Mutating a nanobody against a YCII-related domain-containing protein

The target was a YCII-related domain-containing protein from Propionibacteriaceae.

Target sequence: MGTEARGGTGHQGGAVQGERGTVRDAHAGQPSGPILGAMPTYAVHYLYSDDTDKRMQVRPDHRDYLAKQDGLLAGGAYPPSEEPPAGLLIFRGESREAVAAILAEDPYQTNGLVKEVRIVEWRPVLGSAIDHLN

Starting nanobody, numbered sequentially along the chain: QVQLVESGGGLVQAGGSLRLSCAASGYTDSIDVSGWFRQAPGKEREGVAAMLISLRTLLYADSVKGRFTISRDKGKNTVYLQMDSLKPEDTATYYCAAITISSSVWVKIHWGQGTQVTVSS

Predicted structure:
């Protein structure tokens, strides 16, 4: 896992920068570690390359990588259709940049199988699955 | 467009040090993350270190923590990887990478051509 934050002593804070904004727990002013449910959530859209055979060959490594990421809430590919092949990940992270850095190690990306990546902050508020997304 | 050129690789004995450089040109103000990856023969490319520029956060792979340091000279548009206490398992082709995020959402990864690091036992 190559994306753990490392802060220098005295100049950058601790190894994990943690929360940058307001902490939303009930104890304002307490020193606290990250509160996982308060971190931003991102919708990550992958548009895949045309090389479907290579993508299927790499898919076990891709799935293994994502399964190790604490921030991954859900992931899936769109079923085959007339639309270009694509996938969706729901990802929690400290920032868009942090999520982008984690996903740069995705075997799909390191093997050149993703043409476009779009990472959009998403605020889940409705739906029967909402308790799992907060 | 962003172009990246690595330099500084070579052969070094175990326990030694090397400093890699990655010179960036083109639209370098658009870079949001700078990083280093490596790929050993027969292995997948893996992340080594990253700098989240606006957040001033550094990330390292567990296997290199305490031995490698990423840094940047903004004036020269150059990112460095200082590699100390090198081990034979650090032998790999090292790639510089830059991530640009345009319109706040569109993410592109730009790669250098790679520089070889060989650590002899």
């Amino acid at each position: 896992m190559g994306t753990e934050a490392r802060g220098g002593t005295g100049h950058q804070g601790g190894a994990v920068q943690g929360e940058r904004g307001t902490v939303r727990d009930a104890h304002a002013g307490q020193p606290s570690g990250p509160i996982l449910g308060a971190m931003p959530t991102y919708a990550v859209h992958y548009l895949y390359s045309d090389d479907t055979d290579k993508r299927m060959q790499v898919r076990p490594d891709h799935r293994d990588y994502l399964a190790k990421q604490d921030g991954l809430l859900a992931g899936g590919a769109y079923p085959p259709s007339e639309e270009p092949p694509a996938g969706l990940l729901i990802f929690r992270g400290e920032s868009r940049e942090a999520v982008a850095a984690i996903l740069a190690e995705d075997p799909y990306q390191t093997n050149g199988l993703v043409k476009e990546v779009r990472i959009v902050e998403w605020r889940p508020v409705l739906g029967s699955a909402i308790d799992h997304l907060n | 467009q962003v172009q990246l050129v690595e330099s500084g690789g070579g052969l070094v004995q175990a326990g030694g040090s090397l400093r890699l450089s990655c010179a960036a040109s083109g639209y370098t103000d658009s870079i949001d993350v700078s990083g280093w990856f490596r790929q050993a023969p027969g292995k997948e490319r893996e992340g080594v270190a990253a700098m989240l520029i606006s957040l001033r956060t550094l990330l390292y792979a567990d296997s290199v923590k305490g031995r490698f340091t990423i840094s940047r000279d903004k004036g020269k548009n150059t990112v460095y990887l200082q590699m100390d206490s090198l081990k034979p398992e650090d032998t790999a082709t090292y790639y510089c990478a830059a991530i640009t995020i345009s319109s706040s959402v569109w993410v592109k990864i730009h790669w250098g051509q790679g520089t070889q690091v060989t650590v002899s036992s």

Every structure here was computed, so take each effect on binding as a prediction rather than a measurement.

We begin with Leu58→Ala/Leu59→Phe/Ile109→Phe, which was predicted to be binding-neutral. In CDR2, position 58 lost its backbone hydrogen bond to target Arg6, and position 59 left target Ala5. In CDR3, Phe109 kept isoleucine's contacts with target Ala104 and Gln109 and also reached Leu103 and Val117. The pose shifted, costing framework Gly47 its hydrogen bond to target Glu105. Gains and losses may have cancelled, and the starting design remained the running best.

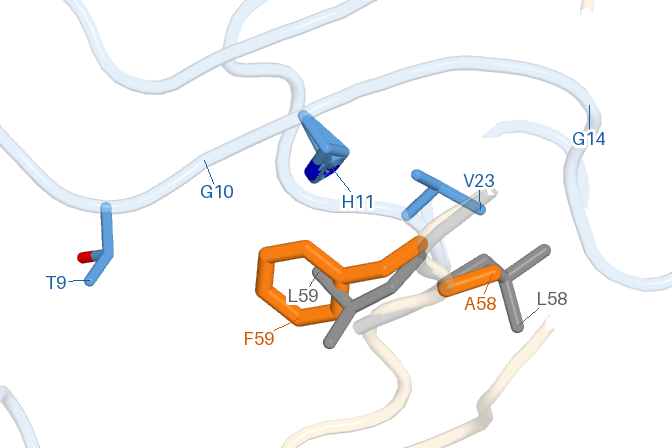
Leu58→Ala and Leu59→Phe with target Thr9, His11 and Val23, showing old side chains in gray, new ones in orange and target residues in blue. Each close-up shows one of several predicted models, with close polar atoms joined by dashes; the description keeps to bonds found in a majority of the models.

Binding-wise, the Leu55→Trp/Ile99→Tyr/Ser104→Met mutant was predicted to be severely impaired. Leu55 in CDR2 had only grazed target Ser95 and Glu97, while in CDR3 Ile99 had rested on target Ala100 and Ser104 had made a backbone hydrogen bond with target Arg96. All three side chains grew, so crowding was plausible, but there was no reliable pose to inspect.

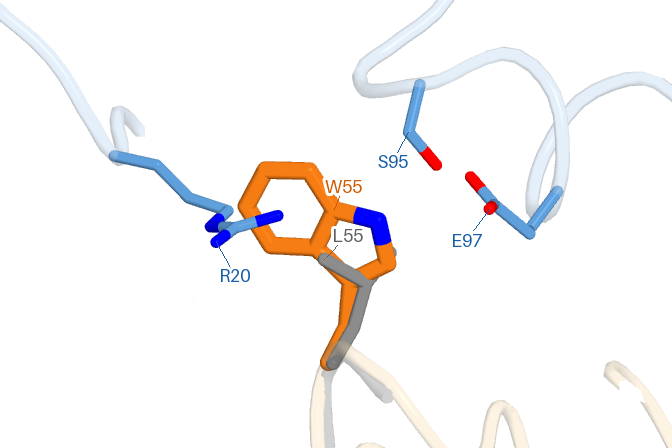
Leu55→Trp with target Arg20, Ser95 and Glu97.

One would expect the Leu59→Asn/Ile99→Phe mutant, compared with the running best, to bind much more weakly. Its placement was uncertain. A polar amide had replaced the leucine against target Ala5, and again a ring had replaced the isoleucine against target Ala100. Perhaps that spot suited isoleucine's shape, though neither ring was tested alone.

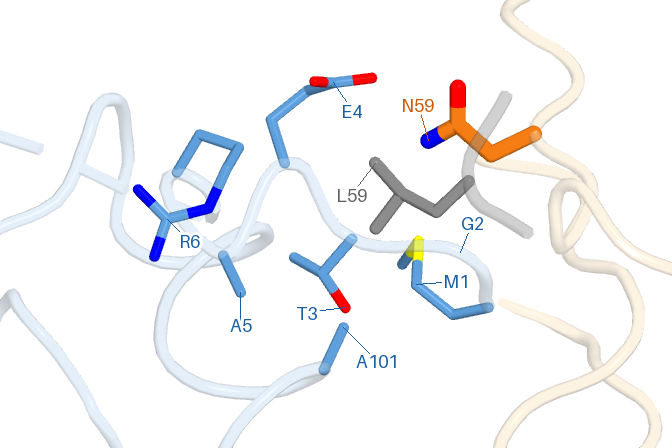
Leu59→Asn with target Glu4, Ala5 and Arg6.

The Val107→Tyr/Ile109→Asn mutant was set against the running best, and its predicted binding was far inferior. In CDR3, Val107 had paired backbones with target Val117 and nestled against that residue, Ala100 and Ile119; Ile109 had covered target Ala104 and Gln109. No convincing complex emerged. A bulky phenol and an amide probably made poor partners for this largely nonpolar surface.

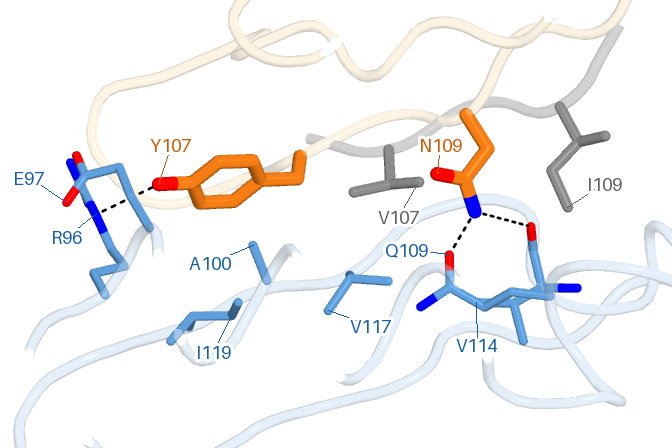
Val107→Tyr and Ile109→Asn with target Ala100, Gln109, Val117 and Ile119.

Ser54→Arg/Leu55→Arg/Ile101→Leu was a loss for predicted binding. Both CDR2 residues had brushed target Glu97, so you might have hoped for salt bridges, but the mutant found no dependable pose. The third mutation moved the branch point of a CDR3 side chain that had lain against target Arg96 and Glu97, possibly spoiling its fit.

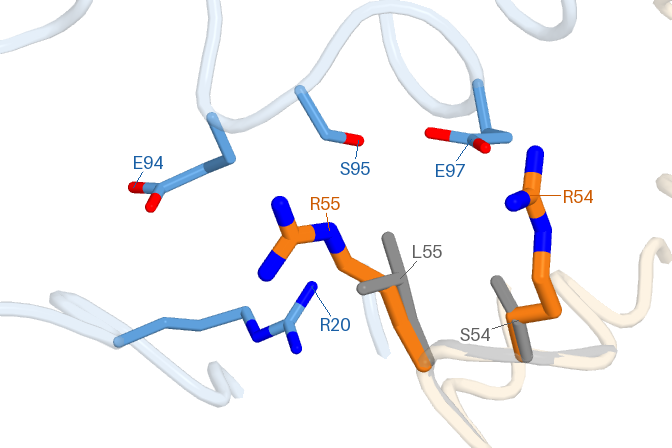
Ser54→Arg and Leu55→Arg with target Glu94, Ser95 and Glu97.

For Ile101→Leu/Val105→Glu, modelled binding was badly impaired. Val105 in CDR3 had touched target Arg118 and Val120 while pairing backbones with Ile119. Glutamate might have complemented that arginine, yet no trustworthy pose supported the idea. With Leu101 also present, we could not blame either mutation alone.

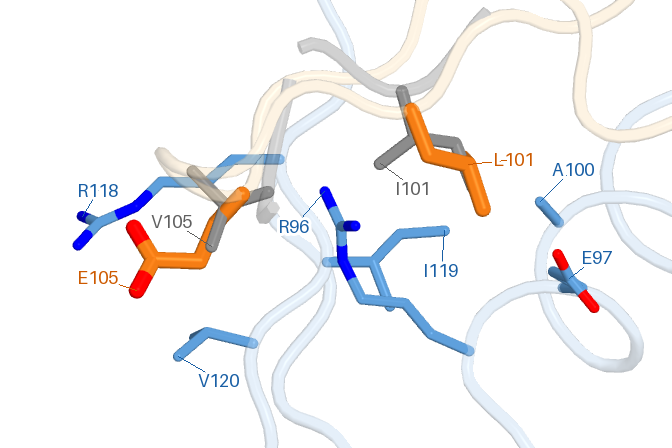
Ile101→Leu and Val105→Glu with target Arg96, Glu97, Arg118 and Val120.

We would expect Leu52→Asn/Ser104→Trp/Val105→Trp to bind far less tightly than the running best. Leu52 in CDR2 had offered a nonpolar surface to target Glu97 and Ala98, which asparagine would reproduce poorly. The adjacent tryptophans may also have crowded CDR3 where it bonded to target Arg96 and Ile119, although the new contacts could not be established.

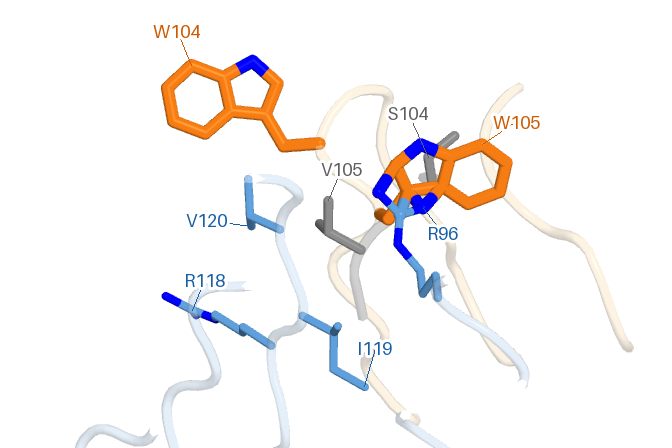
Ser104→Trp and Val105→Trp with target Arg96, Arg118, Ile119 and Val120.

Leu52→Phe/Leu58→Phe was compared with the running best, and its computed binding was greatly inferior, without a clear pose. Leu52 had sat against target Glu97 and Ala98, and Leu58 had bonded to target Arg6 through its backbone. Both positions stayed hydrophobic, so size or shape was the likelier problem.

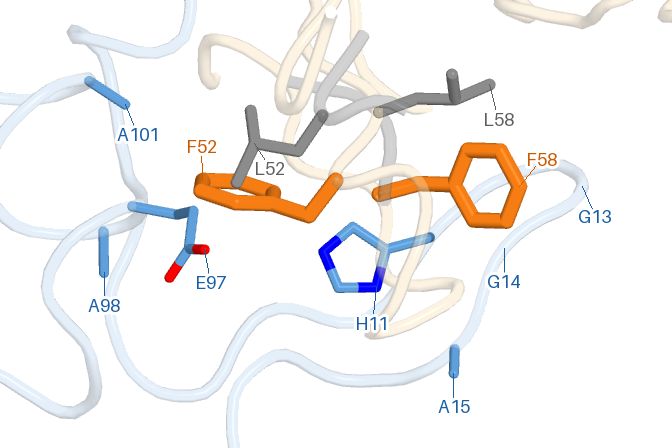
Leu52→Phe and Leu58→Phe with target His11, Glu97, Ala98 and Ala101.

Leu58→Ile/Ile99→Val/Ser104→Tyr was a large predicted loss, and the complex could not be placed reliably. The first two mutations looked mild, though valine might have fallen short of target Ala100. Tyrosine put bulk where serine had bonded to target Arg96. Every replacement of Ile99, larger or smaller, had now come in a much weaker predicted binder.

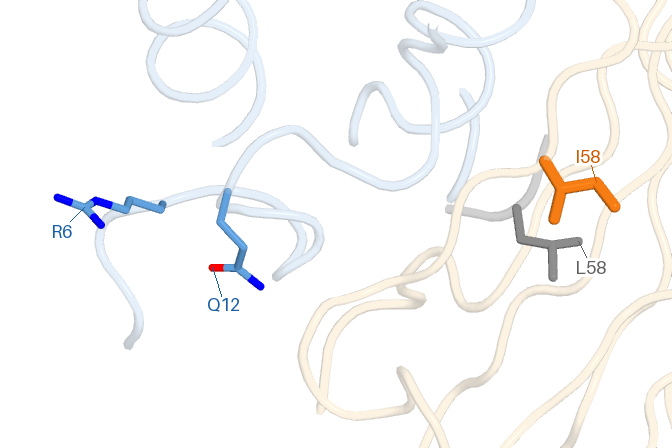
Leu58→Ile with target Arg6 and Gln12.

In terms of predicted binding, Asp32→Asn/Ser54→Gly/Leu55→Glu was improved, and it became the running best. In CDR1, Asp32 had held a negative charge near target Glu97; neutral Asn32 settled against that residue. As the pose shifted, Gly54 gave up serine's faint contact with target Glu97, and Glu55 gained a hydrogen bond to target Ser95. That bond may have helped, even though it came with like charges nearby at target Glu94 and Glu97.

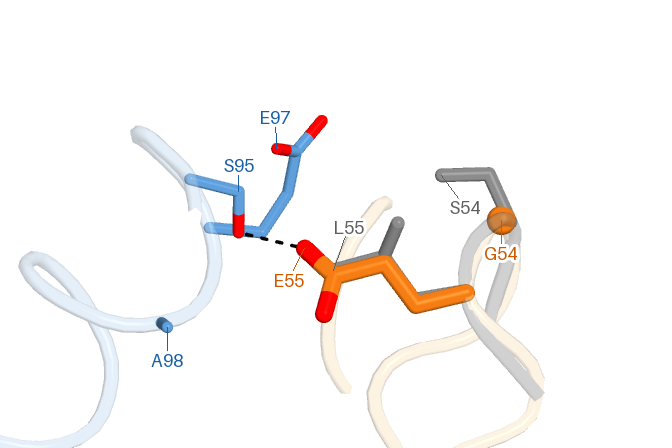
Ser54→Gly and Leu55→Glu with target Ser95, Glu97 and Ala98.

One would expect Leu52→Asp/Glu55→Gln to bind much more weakly than this new running best. Glutamine removed a charge and could in principle still have bonded to target Ser95. Aspartate, however, put a charge where leucine had leaned on target Glu97 and Ala98. With no credible pose, we could only suspect the loss of leucine's fit, as with asparagine and phenylalanine there.

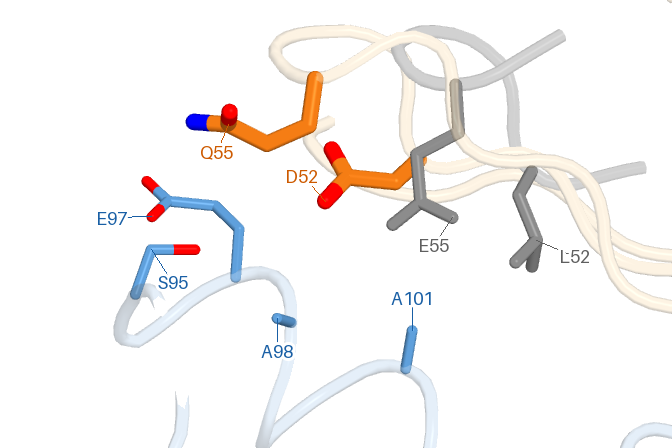
Leu52→Asp and Glu55→Gln with target Ser95, Glu97, Ala98 and Ala101.

Set against the running best, Thr57→Ser/Leu59→Glu/Val107→Gln was far inferior in predicted binding and had no well-defined pose. In CDR2, Thr57 had merely skimmed target Arg20, and Leu59 target Thr3, Glu19 and Arg20. Val107 had been more firmly engaged, against target Val117 and Ile119, making the polar glutamine a reasonable suspect.

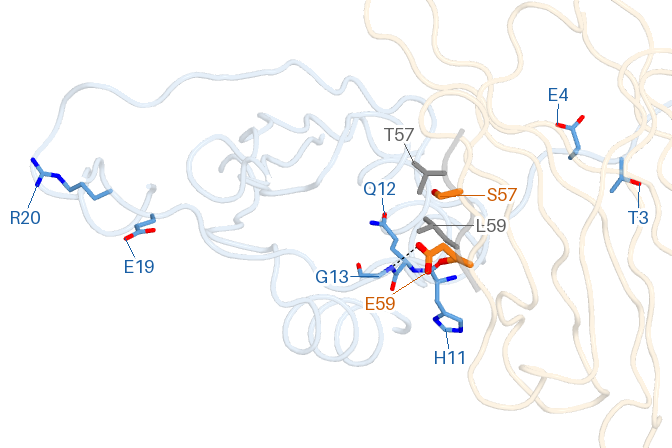
Thr57→Ser and Leu59→Glu with target Thr3, Glu19 and Arg20.

Leu59→Val/Ser104→Met was a heavy loss for modelled binding. Leu59 had made only glancing contacts, whereas Ser104 had kept its backbone hydrogen bond with target Arg96. The mutant's placement was unresolved, but the pattern suggested that position 104 accommodated large side chains poorly.

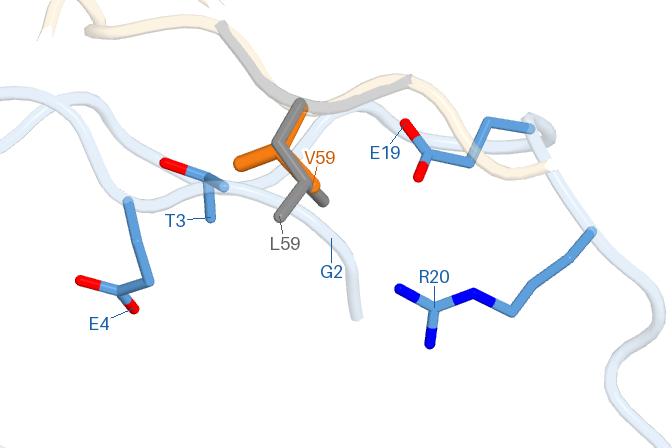
Leu59→Val with target Thr3, Glu19 and Arg20.

Binding-wise, Ser104→Arg/Val107→Ile was predicted to be impaired. Here we had a pose to examine, albeit a shifted one. Ile107 kept valine's backbone pairing and contacts with target Val117 and Ile119, and added target Arg96 and Ala100. Arg104 lost the bond to target Arg96 and found no lasting partner, perhaps because of bulk or like charge. The extra packing evidently did not compensate.

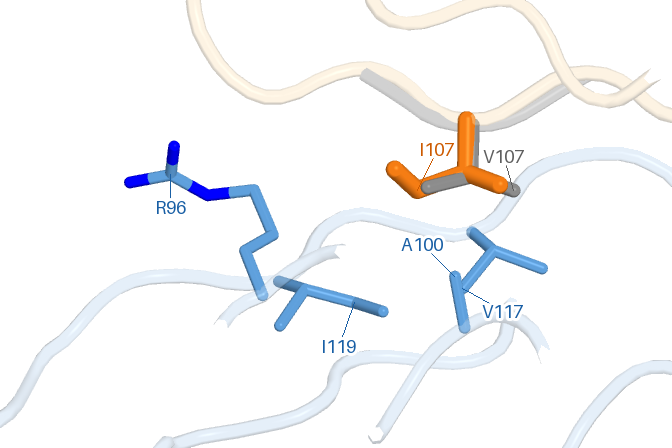
Val107→Ile with target Arg96, Ala100, Val117 and Ile119.

We would expect Asn32→Asp/Leu59→Ile to bind about as tightly as the running best, which therefore stayed. The pose moved, Asp32 brought its charge back near target Glu97, and Ile59 lost leucine's light contacts. Notice what this implied: neutralizing position 32 was probably not the main source of the earlier gain, unless Ile59 masked a penalty.

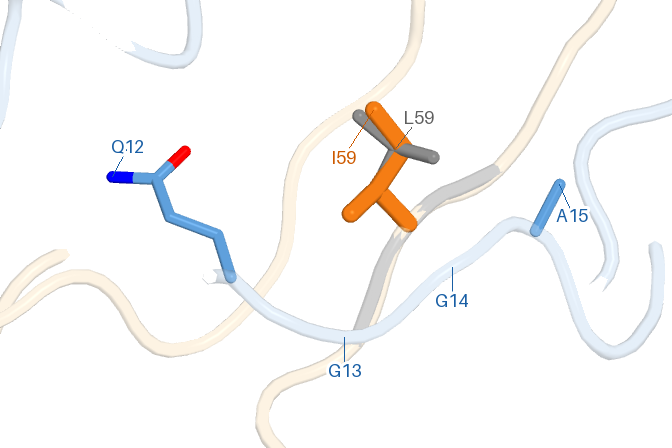
Leu59→Ile with target Gln12, Gly13, Gly14 and Ala15.

Val33→Ile/Val105→Gly was set against the running best, and its predicted binding was far superior, so both mutations were kept. In CDR1, Ile33 retained valine's contact with target Glu97 and extended to Ala101. Gly105 gave up packing against target Arg118 and Val120 but preserved the backbone pairing with Ile119. The pose shifted: Ser104 gained a backbone hydrogen bond with target Arg118, and Ile99 left target Ala100. Glycine may have let CDR3 settle along the strand while isoleucine filled space on the helix, but their contributions were not separated.

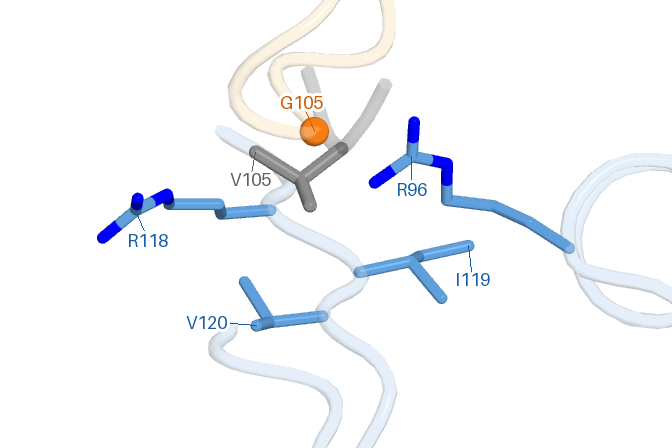
Val105→Gly with target Arg96, Arg118, Ile119 and Val120.

That made the overall best Asp32→Asn/Val33→Ile/Ser54→Gly/Leu55→Glu/Val105→Gly. It was predicted to bind far better than the start, with moderate confidence in its interface.

Final sequence: QVQLVESGGGLVQAGGSLRLSCAASGYTDSINISGWFRQAPGKEREGVAAMLIGERTLLYADSVKGRFTISRDKGKNTVYLQMDSLKPEDTATYYCAAITISSSGWVKIHWGQGTQVTVSS

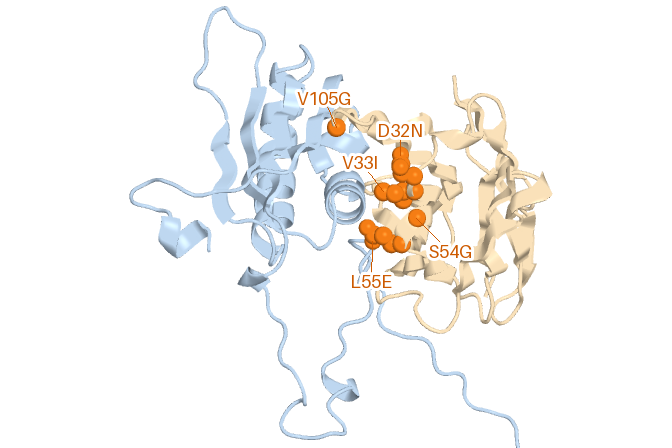
The final complex, with the target in pale blue, the nanobody in pale orange and side chains differing from the start as orange spheres.

So what did this target want? Along its strand, the predictions favored backbone pairing from binder Gly105 and Val107 to target Ile119 and Val117, with small Ser104 bonding to target Arg118 and Trp106 lying over target Glu116 and Arg118. Binder Ser103 bonded to target Arg96. On the helical surface from target Arg96 to Ala104, they favored aliphatic side chains at binder positions 33, 52, 101 and 109, although phenylalanine was tolerated at 109. At the edge, binder Glu55 supplied a hydrogen bond to target Ser95. The framework contributed too, with Phe37 and Arg45 against target Thr110, and Glu44 and Gly47 bonding to target Asn111 and Glu105.

Because mutations always came in groups, the cautions are inferences. The predictions favored keeping Leu52, Ile99 and Ile101, and avoiding large side chains at binder positions 104 and 105, polar ones at 107, and arginines aimed at target Glu97 from 54 and 55. Binder contacts with the target's N-terminal stretch came and went, and offered little to build on.